# Side-chain edits in a minibinder against a DUF2958 protein

The target is a DUF2958 domain-containing protein from Alphaproteobacteria.

Target sequence: MKLLTKAQYDRLIANGLKQGPVRGTPDEIDFEPVVKLFNPAGLGTWLLTELDPECPDIAFGLCDLGYPELGSVSISELESVRGPLGLGIERDLQWTAKKTLMAYAREASTAGRIVS

Starting binder sequence: EPYLTRDQSKQFFLEFKSIMKKHGVKMGKNGLRLAAELARQMIKNYSLIREAIEKYFGDSISEELKEDIIKWKLSFEERNQ

All structures and changes in binding described here are computational predictions, not measurements.

## 1. Pro2Val and Asp7Tyr

The first mutant combines Pro2Val with Asp7Tyr, and it is predicted to be a far looser binder than its parent, the starting sequence. In the parent, binder Pro2 grazes target Leu70, while Asp7 on helix 1 forms a salt bridge with target Arg23. The mutant cannot be placed reliably on the target. Loss of the charge pair is a plausible cause, but the two edits cannot be separated.

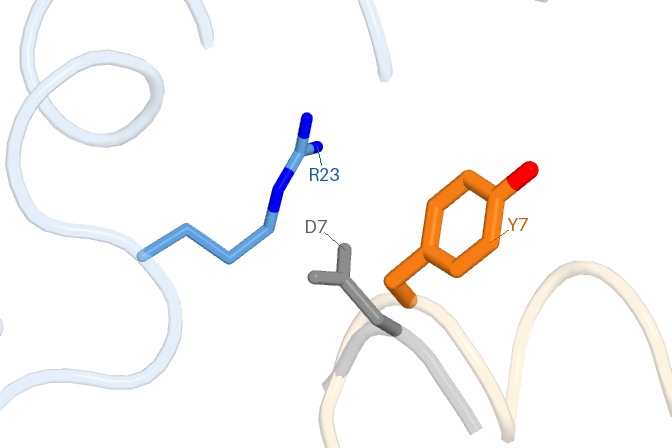
Asp7Tyr beside target Arg23, with the old side chain in gray, the new one in orange and the target in blue. Only one of the repeated predictions is pictured each time, with dashes for its possible hydrogen bonds; the text goes by what most predictions agree on, which may be fewer bonds.

## 2. Leu32Thr

Next to the parent sequence, the Leu32Thr mutant is predicted to bind far worse. Leu32, on binder helix 2, lightly touches a mostly nonpolar target patch that includes Leu65, Val73, Leu78 and Val81. Threonine yields no dependable model of the complex. The leucine may help cover this patch or support the binder's own fold.

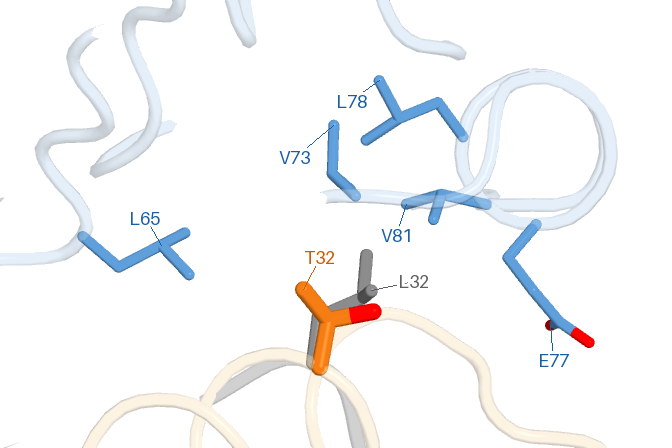
Leu32Thr, superimposed on the parent's pose, near target Leu65, Val73, Leu78 and Val81.

## 3. Arg6Lys

Following Arg6Lys, the binder is expected to hold the target far less tightly. Binder Arg6 lies against target Gln19, Arg23 and Phe60 and forms salt bridges with Glu28 and Glu50. Lysine keeps the charge, yet its binding mode is uncertain. The site probably needs arginine's reach and its flat guanidinium group, which can donate hydrogen bonds in several directions.

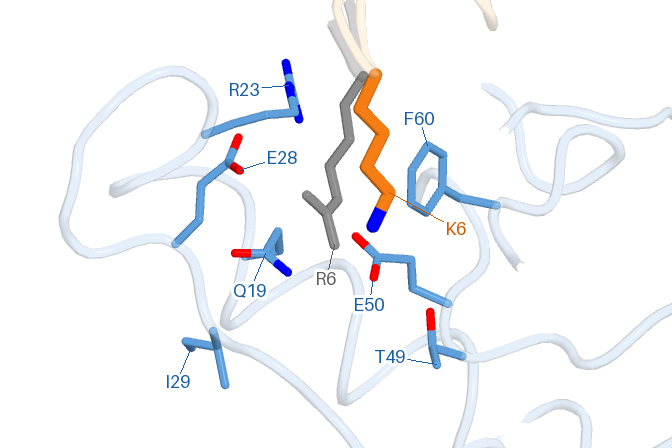
Arg6Lys, superimposed on the parent's pose, among target Gln19, Arg23, Glu28, Glu50 and Phe60.

## 4. Lys29Met

The edit under evaluation is Lys29Met, and the result is a far tighter predicted binder than the parent sequence. Lys29, on binder helix 2, only skims target Asn39, Leu43 and Val81. Methionine settles against target Trp46 and Val81, and binder Arg6 fits more closely against its glutamate partners. An uncharged side chain likely suits this greasy surface better. This mutant becomes the parent sequence.

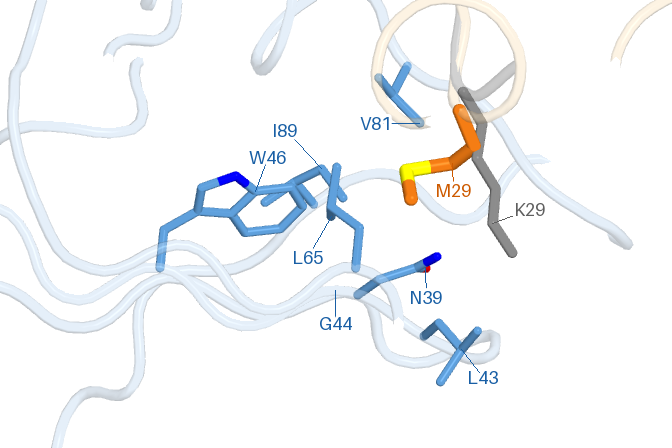
Lys29Met near target Asn39, Leu43, Trp46 and Val81.

## 5. Arg40Val

Compared with the new parent, Arg40Val binds worse in the model. Binder Arg40 rests on target Tyr67 and pairs with Glu69. Valine touches both but cannot form the salt bridge, which suggests that charge matters here. Binder Arg6 also loses its close fit against target Glu28.

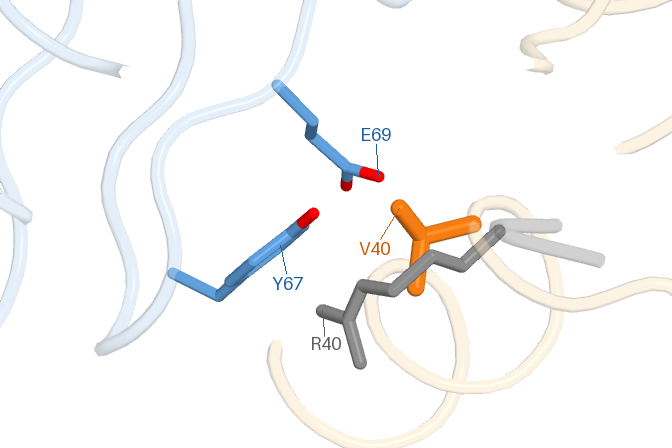
Arg40Val beside target Tyr67 and Glu69.

## 6. Ser9His and Met29Ser

With Ser9His and Met29Ser, predicted binding is far weaker than the parent's. Binder His9 keeps a hydrogen bond to the backbone of target Ser72 and meets Gly71, but loses the bond to the Ser72 side chain. Binder Ser29 no longer reaches target Trp46, and binder Arg6 loses its hold on target Gln19 and Glu28. Either edit could be responsible.

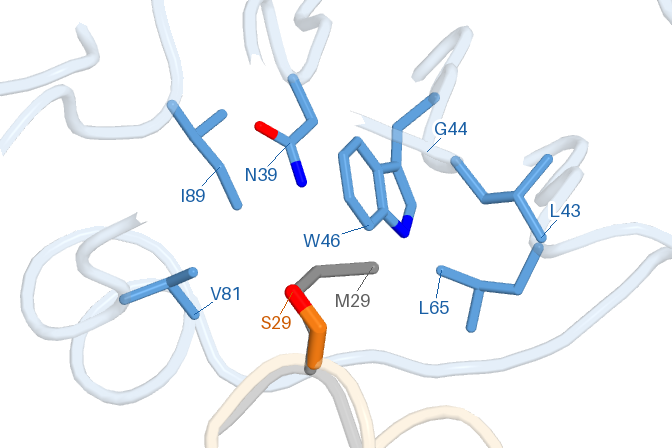
Met29Ser near target Asn39, Trp46 and Val81.

## 7. Lys17Leu

Here the edit is Lys17Leu, and the modelled binder is looser than the parent sequence. Lys17, on binder helix 1, forms a salt bridge with target Asp57, hydrogen-bonds to Ser74 and Ser76, and leans on Glu77. Leucine retains only the contact with target Glu77. This polar, acidic patch appears to favor a positively charged hydrogen-bond donor.

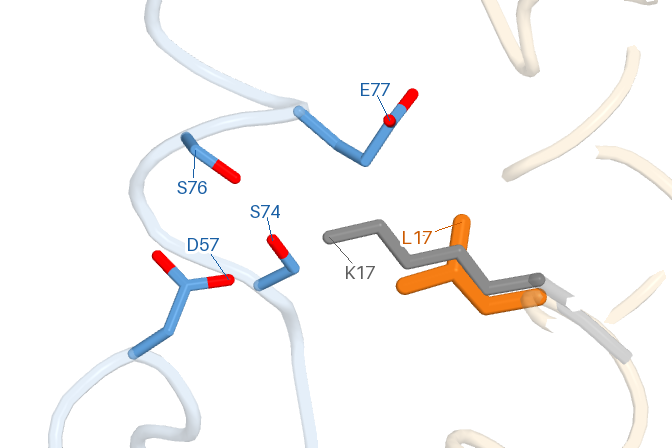
Lys17Leu facing target Asp57, Ser74, Ser76 and Glu77.

## 8. Arg6Met and Leu32Pro

Relative to the parent sequence, the mutant with Arg6Met and Leu32Pro is computed to bind far worse. No trustworthy complex emerges. Methionine cannot replace the salt bridges from binder Arg6 to target Glu28 and Glu50, and proline, lacking a backbone NH, may distort helix 2. Their separate costs are unknown.

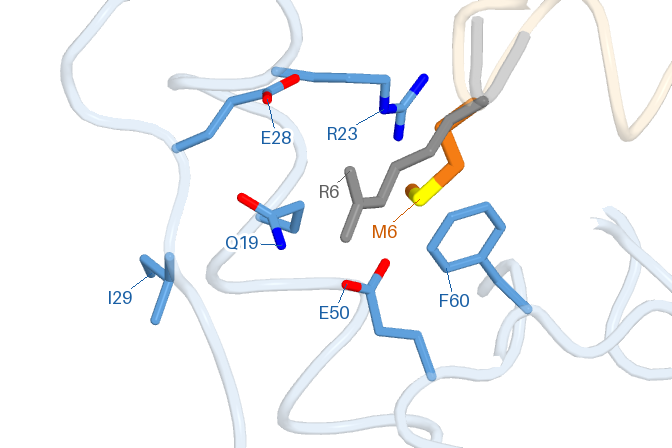
Arg6Met among target Gln19, Arg23, Glu28, Glu50 and Phe60.

## 9. Arg6Asn and Asp7Trp

After Arg6Asn and Asp7Trp, the binder is expected to bind far less tightly. The parent offers complementary charges, Arg6 to target Glu28 and Glu50, and Asp7 to target Arg23. Removing both charges probably undoes this network, although the mutant's placement is too uncertain to show new contacts.

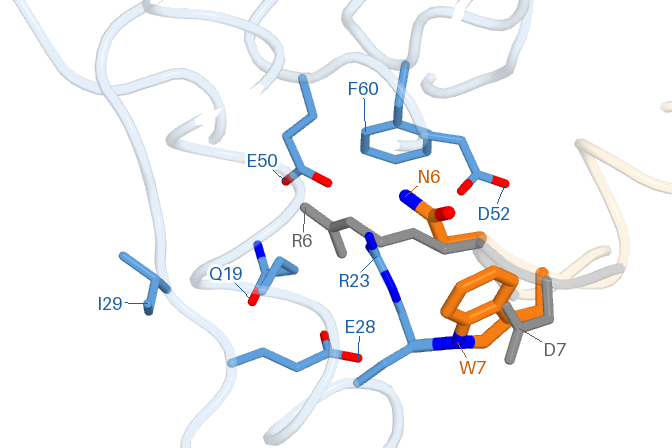
Arg6Asn and Asp7Trp near target Arg23, Glu28, Glu50 and Asp52.

## 10. Phe13Leu and Glu77Gln

This mutant pairs Phe13Leu with Glu77Gln, and it is a tighter predicted binder than the parent sequence. Phe13, on binder helix 1, contacts target Val73, Ser74 and Glu77. Leucine gives up the last of these and gains target Ile58 and Ser72. The binder's own residue 77, on helix 4, has no lasting target contact in either form. Leu13 is thus the likelier contributor, but it is not tested alone. Both edits are carried forward.

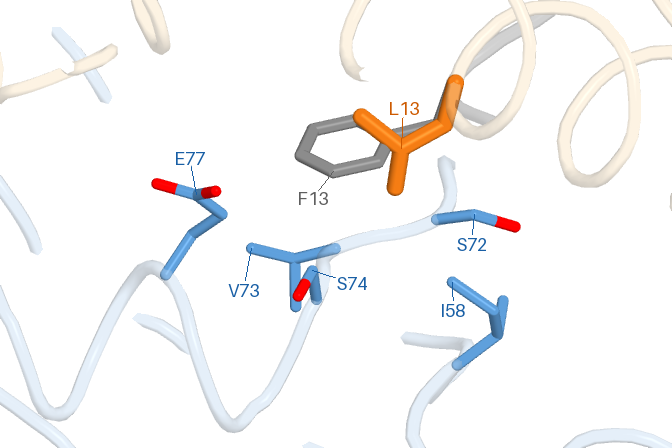
Phe13Leu against target Ile58, Ser72, Val73, Ser74 and Glu77.

## 11. Lys17Arg

Next to the parent sequence, Lys17Arg is predicted to bind about equally well. Arginine preserves the salt bridge to target Asp57, the hydrogen bond to Ser74 and the contact with target Glu77. Either long, basic side chain seems to serve, and the parent keeps Lys17.

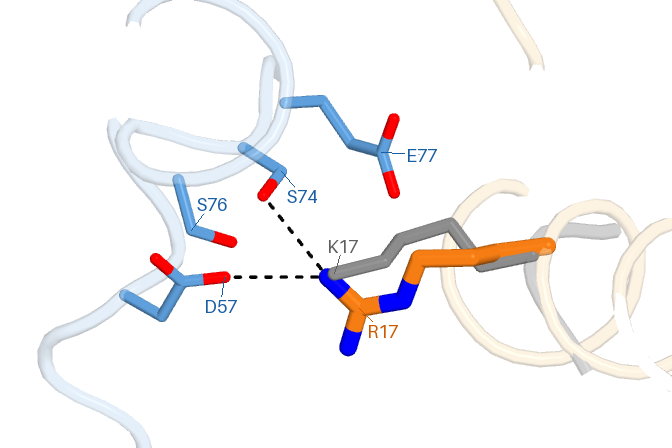
Lys17Arg facing target Asp57, Ser74, Ser76 and Glu77.

## 12. Lys10Leu and Met29Leu

Following Lys10Leu and Met29Leu, computed binding is far weaker. Binder Leu10 still touches target Ile58 but lacks lysine's salt bridge to Asp52. Binder Leu29 loses target Trp46 and only brushes Val81 and nearby residues. Other links also disappear, from binder Leu14, Lys17 and Arg33 to target Cys55, Asp57 and the Leu65 backbone, respectively. This mutant alone cannot show which edit is responsible.

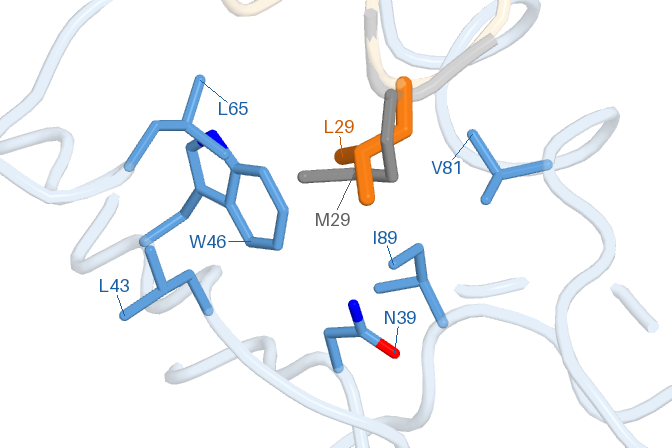
Met29Leu near target Leu43, Trp46, Leu65 and Val81.

## 13. Leu13Val

The edit examined is Leu13Val, and it gives a tighter binder than the parent sequence in the model. Valine stays against target Ile58 and Ser72 but releases Val73 and Ser74, while binder Ser9 loses its hydrogen bond to the target Ser72 backbone. These losses do not explain the gain, though a compact side chain may seat the helix more comfortably. Val13 joins the parent sequence.

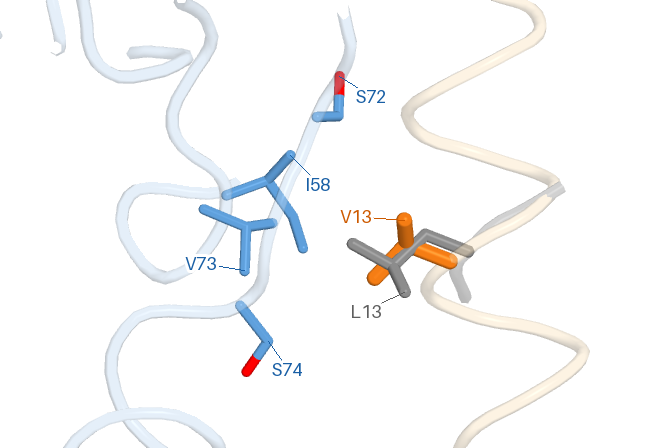
Leu13Val beside target Ile58, Ser72, Val73 and Ser74.

## 14. Leu32Gly and Ala36Ser

Compared with the parent sequence, the mutant with Leu32Gly and Ala36Ser is predicted to bind worse. Binder Ser36 gains a hydrogen bond to target Glu69, but Gly32 keeps only a faint contact with target Leu65, and binder Val13 leaves target Ile58. Lost nonpolar cover or a more flexible helix may outweigh the new bond, although neither edit is isolated.

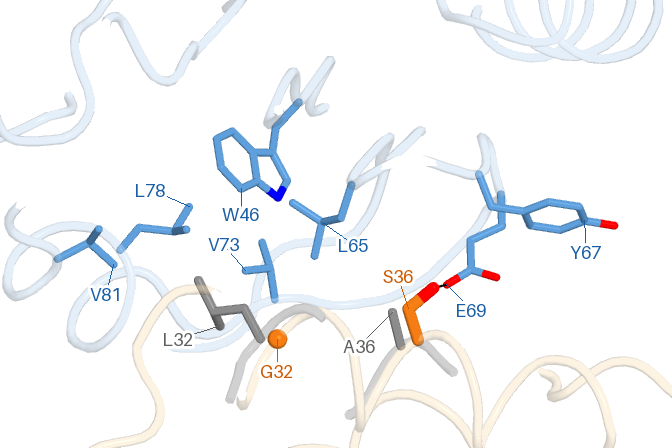
Leu32Gly and Ala36Ser near target Trp46, Leu65, Glu69, Val73 and Val81.

## 15. Ser9Tyr

With Ser9Tyr, the binder is expected to hold the target less tightly. Binder Ser9 hydrogen-bonds to target Ser72, whereas tyrosine lies over Gly71 and Ser72 without that bond. Binder Pro2 slips from target Leu70, and binder Arg6 loses target Gln19 and the Glu28 salt bridge. The bulky ring may push the start of helix 1 away.

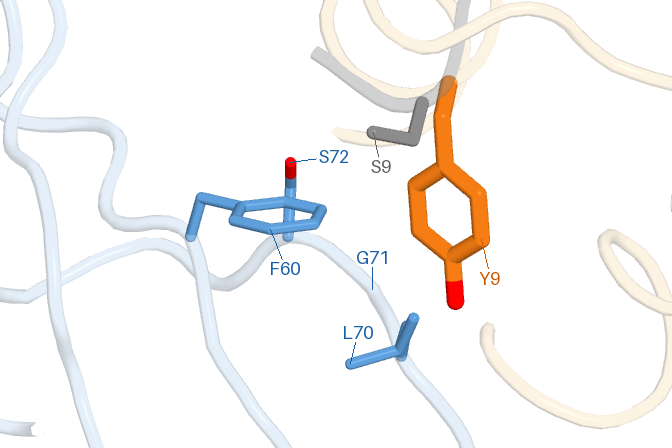
Ser9Tyr near target Phe60, Leu70, Gly71 and Ser72.

## 16. Ser9Leu and Arg33Val

Ser9Leu and Arg33Val are evaluated together, and the result is a far looser predicted binder than the parent sequence. In the parent, Ser9 hydrogen-bonds to target Ser72 and Arg33 to the backbone of target Leu65. Neither new side chain can make such a bond. Both losses may contribute, but the model finds no convincing arrangement to inspect.

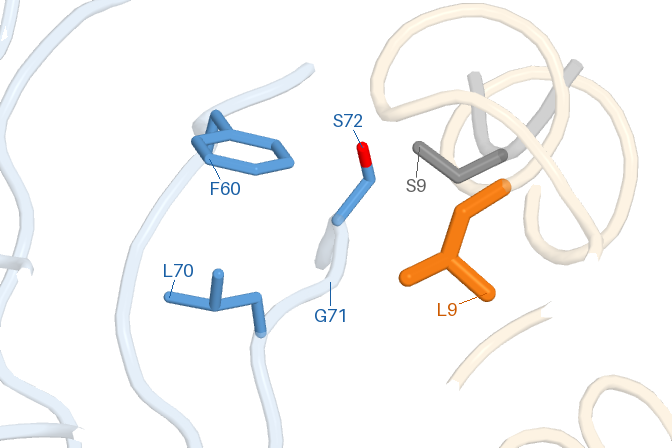
Ser9Leu, superimposed on the parent's pose, near target Phe60, Leu70, Gly71 and Ser72.

## 17. Arg6Pro

Set against the parent sequence, Arg6Pro is computed to bind far worse. Proline removes the binder's charged partner for target Glu28 and Glu50 and the long side chain that meets Gln19, Arg23 and Phe60. As with the other replacements of Arg6, the bound position is unresolved, consistent with a specific need for arginine.

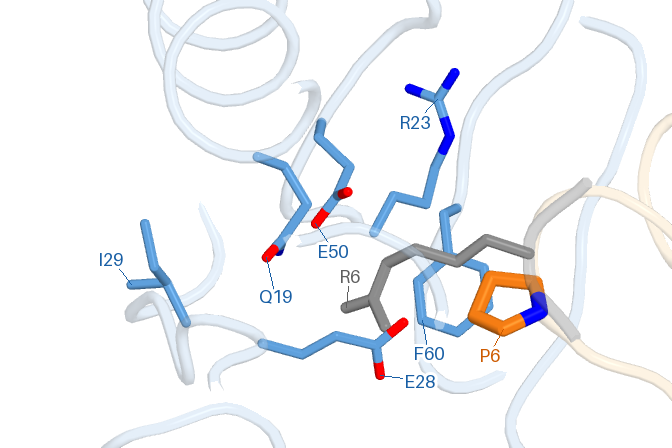
Arg6Pro, superimposed on the parent's pose, among target Gln19, Arg23, Glu28, Glu50 and Phe60.

## 18. Met29Leu

Following Met29Leu alone, the binder is expected to bind about as tightly as the parent sequence. Leucine exchanges methionine's close fit against target Trp46 and Val81 for light contact with Asn39, Leu43, Leu65 and Val81. Nonpolar bulk therefore seems to matter more than exact fit. The result also points toward Lys10Leu as the main cost in mutant 12, although that parent had Leu13. Met29 is retained.

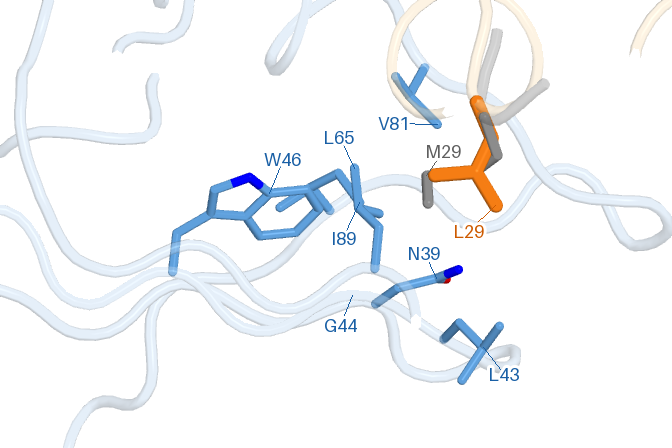
Met29Leu among target Asn39, Leu43, Trp46, Leu65 and Val81.

## 19. Gly28Tyr

The edit in question is Gly28Tyr, and the predicted binder is looser than the parent sequence. Gly28, in a binder loop, grazes target Val81, while tyrosine grazes Arg82 instead. Binder Ser9 regains its bond to the target Ser72 backbone, but binder Val13 loses target Ile58. The contacts give no clear explanation; the loop may need glycine's flexibility.

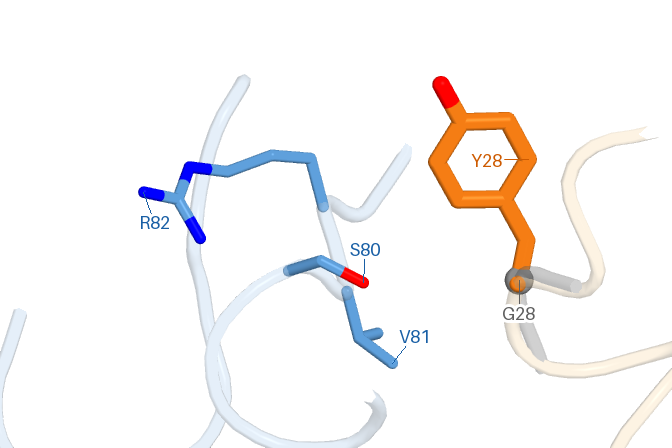
Gly28Tyr beside target Ser80, Val81 and Arg82.

## What the target wants from a binder

The best design is mutant 13, which carries Lys29Met, Glu77Gln and, by way of leucine, Phe13Val. It is predicted to bind far better than the starting sequence, with a confidently modelled interface.

Final binder sequence: EPYLTRDQSKQFVLEFKSIMKKHGVKMGMNGLRLAAELARQMIKNYSLIREAIEKYFGDSISEELKEDIIKWKLSFQERNQ

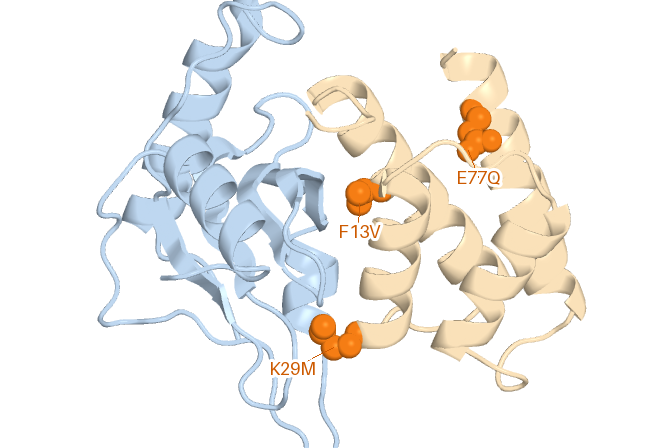
The final complex, with the target in pale blue, the binder in pale orange and the side chains that differ from the start as orange spheres.

The predictions favor a binder whose helix 1 matches the target's charges. Arginine at position 6 pairs with target Glu28 and Glu50, and even lysine is a poor substitute. Binder Asp7 and Lys10 pair with target Arg23 and Asp52, though their importance is inferred from double edits. Position 17 accepts lysine or arginine opposite target Asp57. Between these charges, small side chains are preferred: serine at 9 to hydrogen-bond with target Ser72, and valine at 13 against target Ile58.

On helix 2, the predictions favor methionine or leucine at 29 and leucine at 32, facing the nonpolar target surface around Trp46, Leu65 and Val81. Binder Arg40 supplies a salt bridge to target Glu69, and Arg33, never edited alone, bonds to the target Leu65 backbone.

The changes to avoid are those that remove these salt bridges, put lysine at 29, shrink residue 32, or add bulk at 9 or at loop position 28.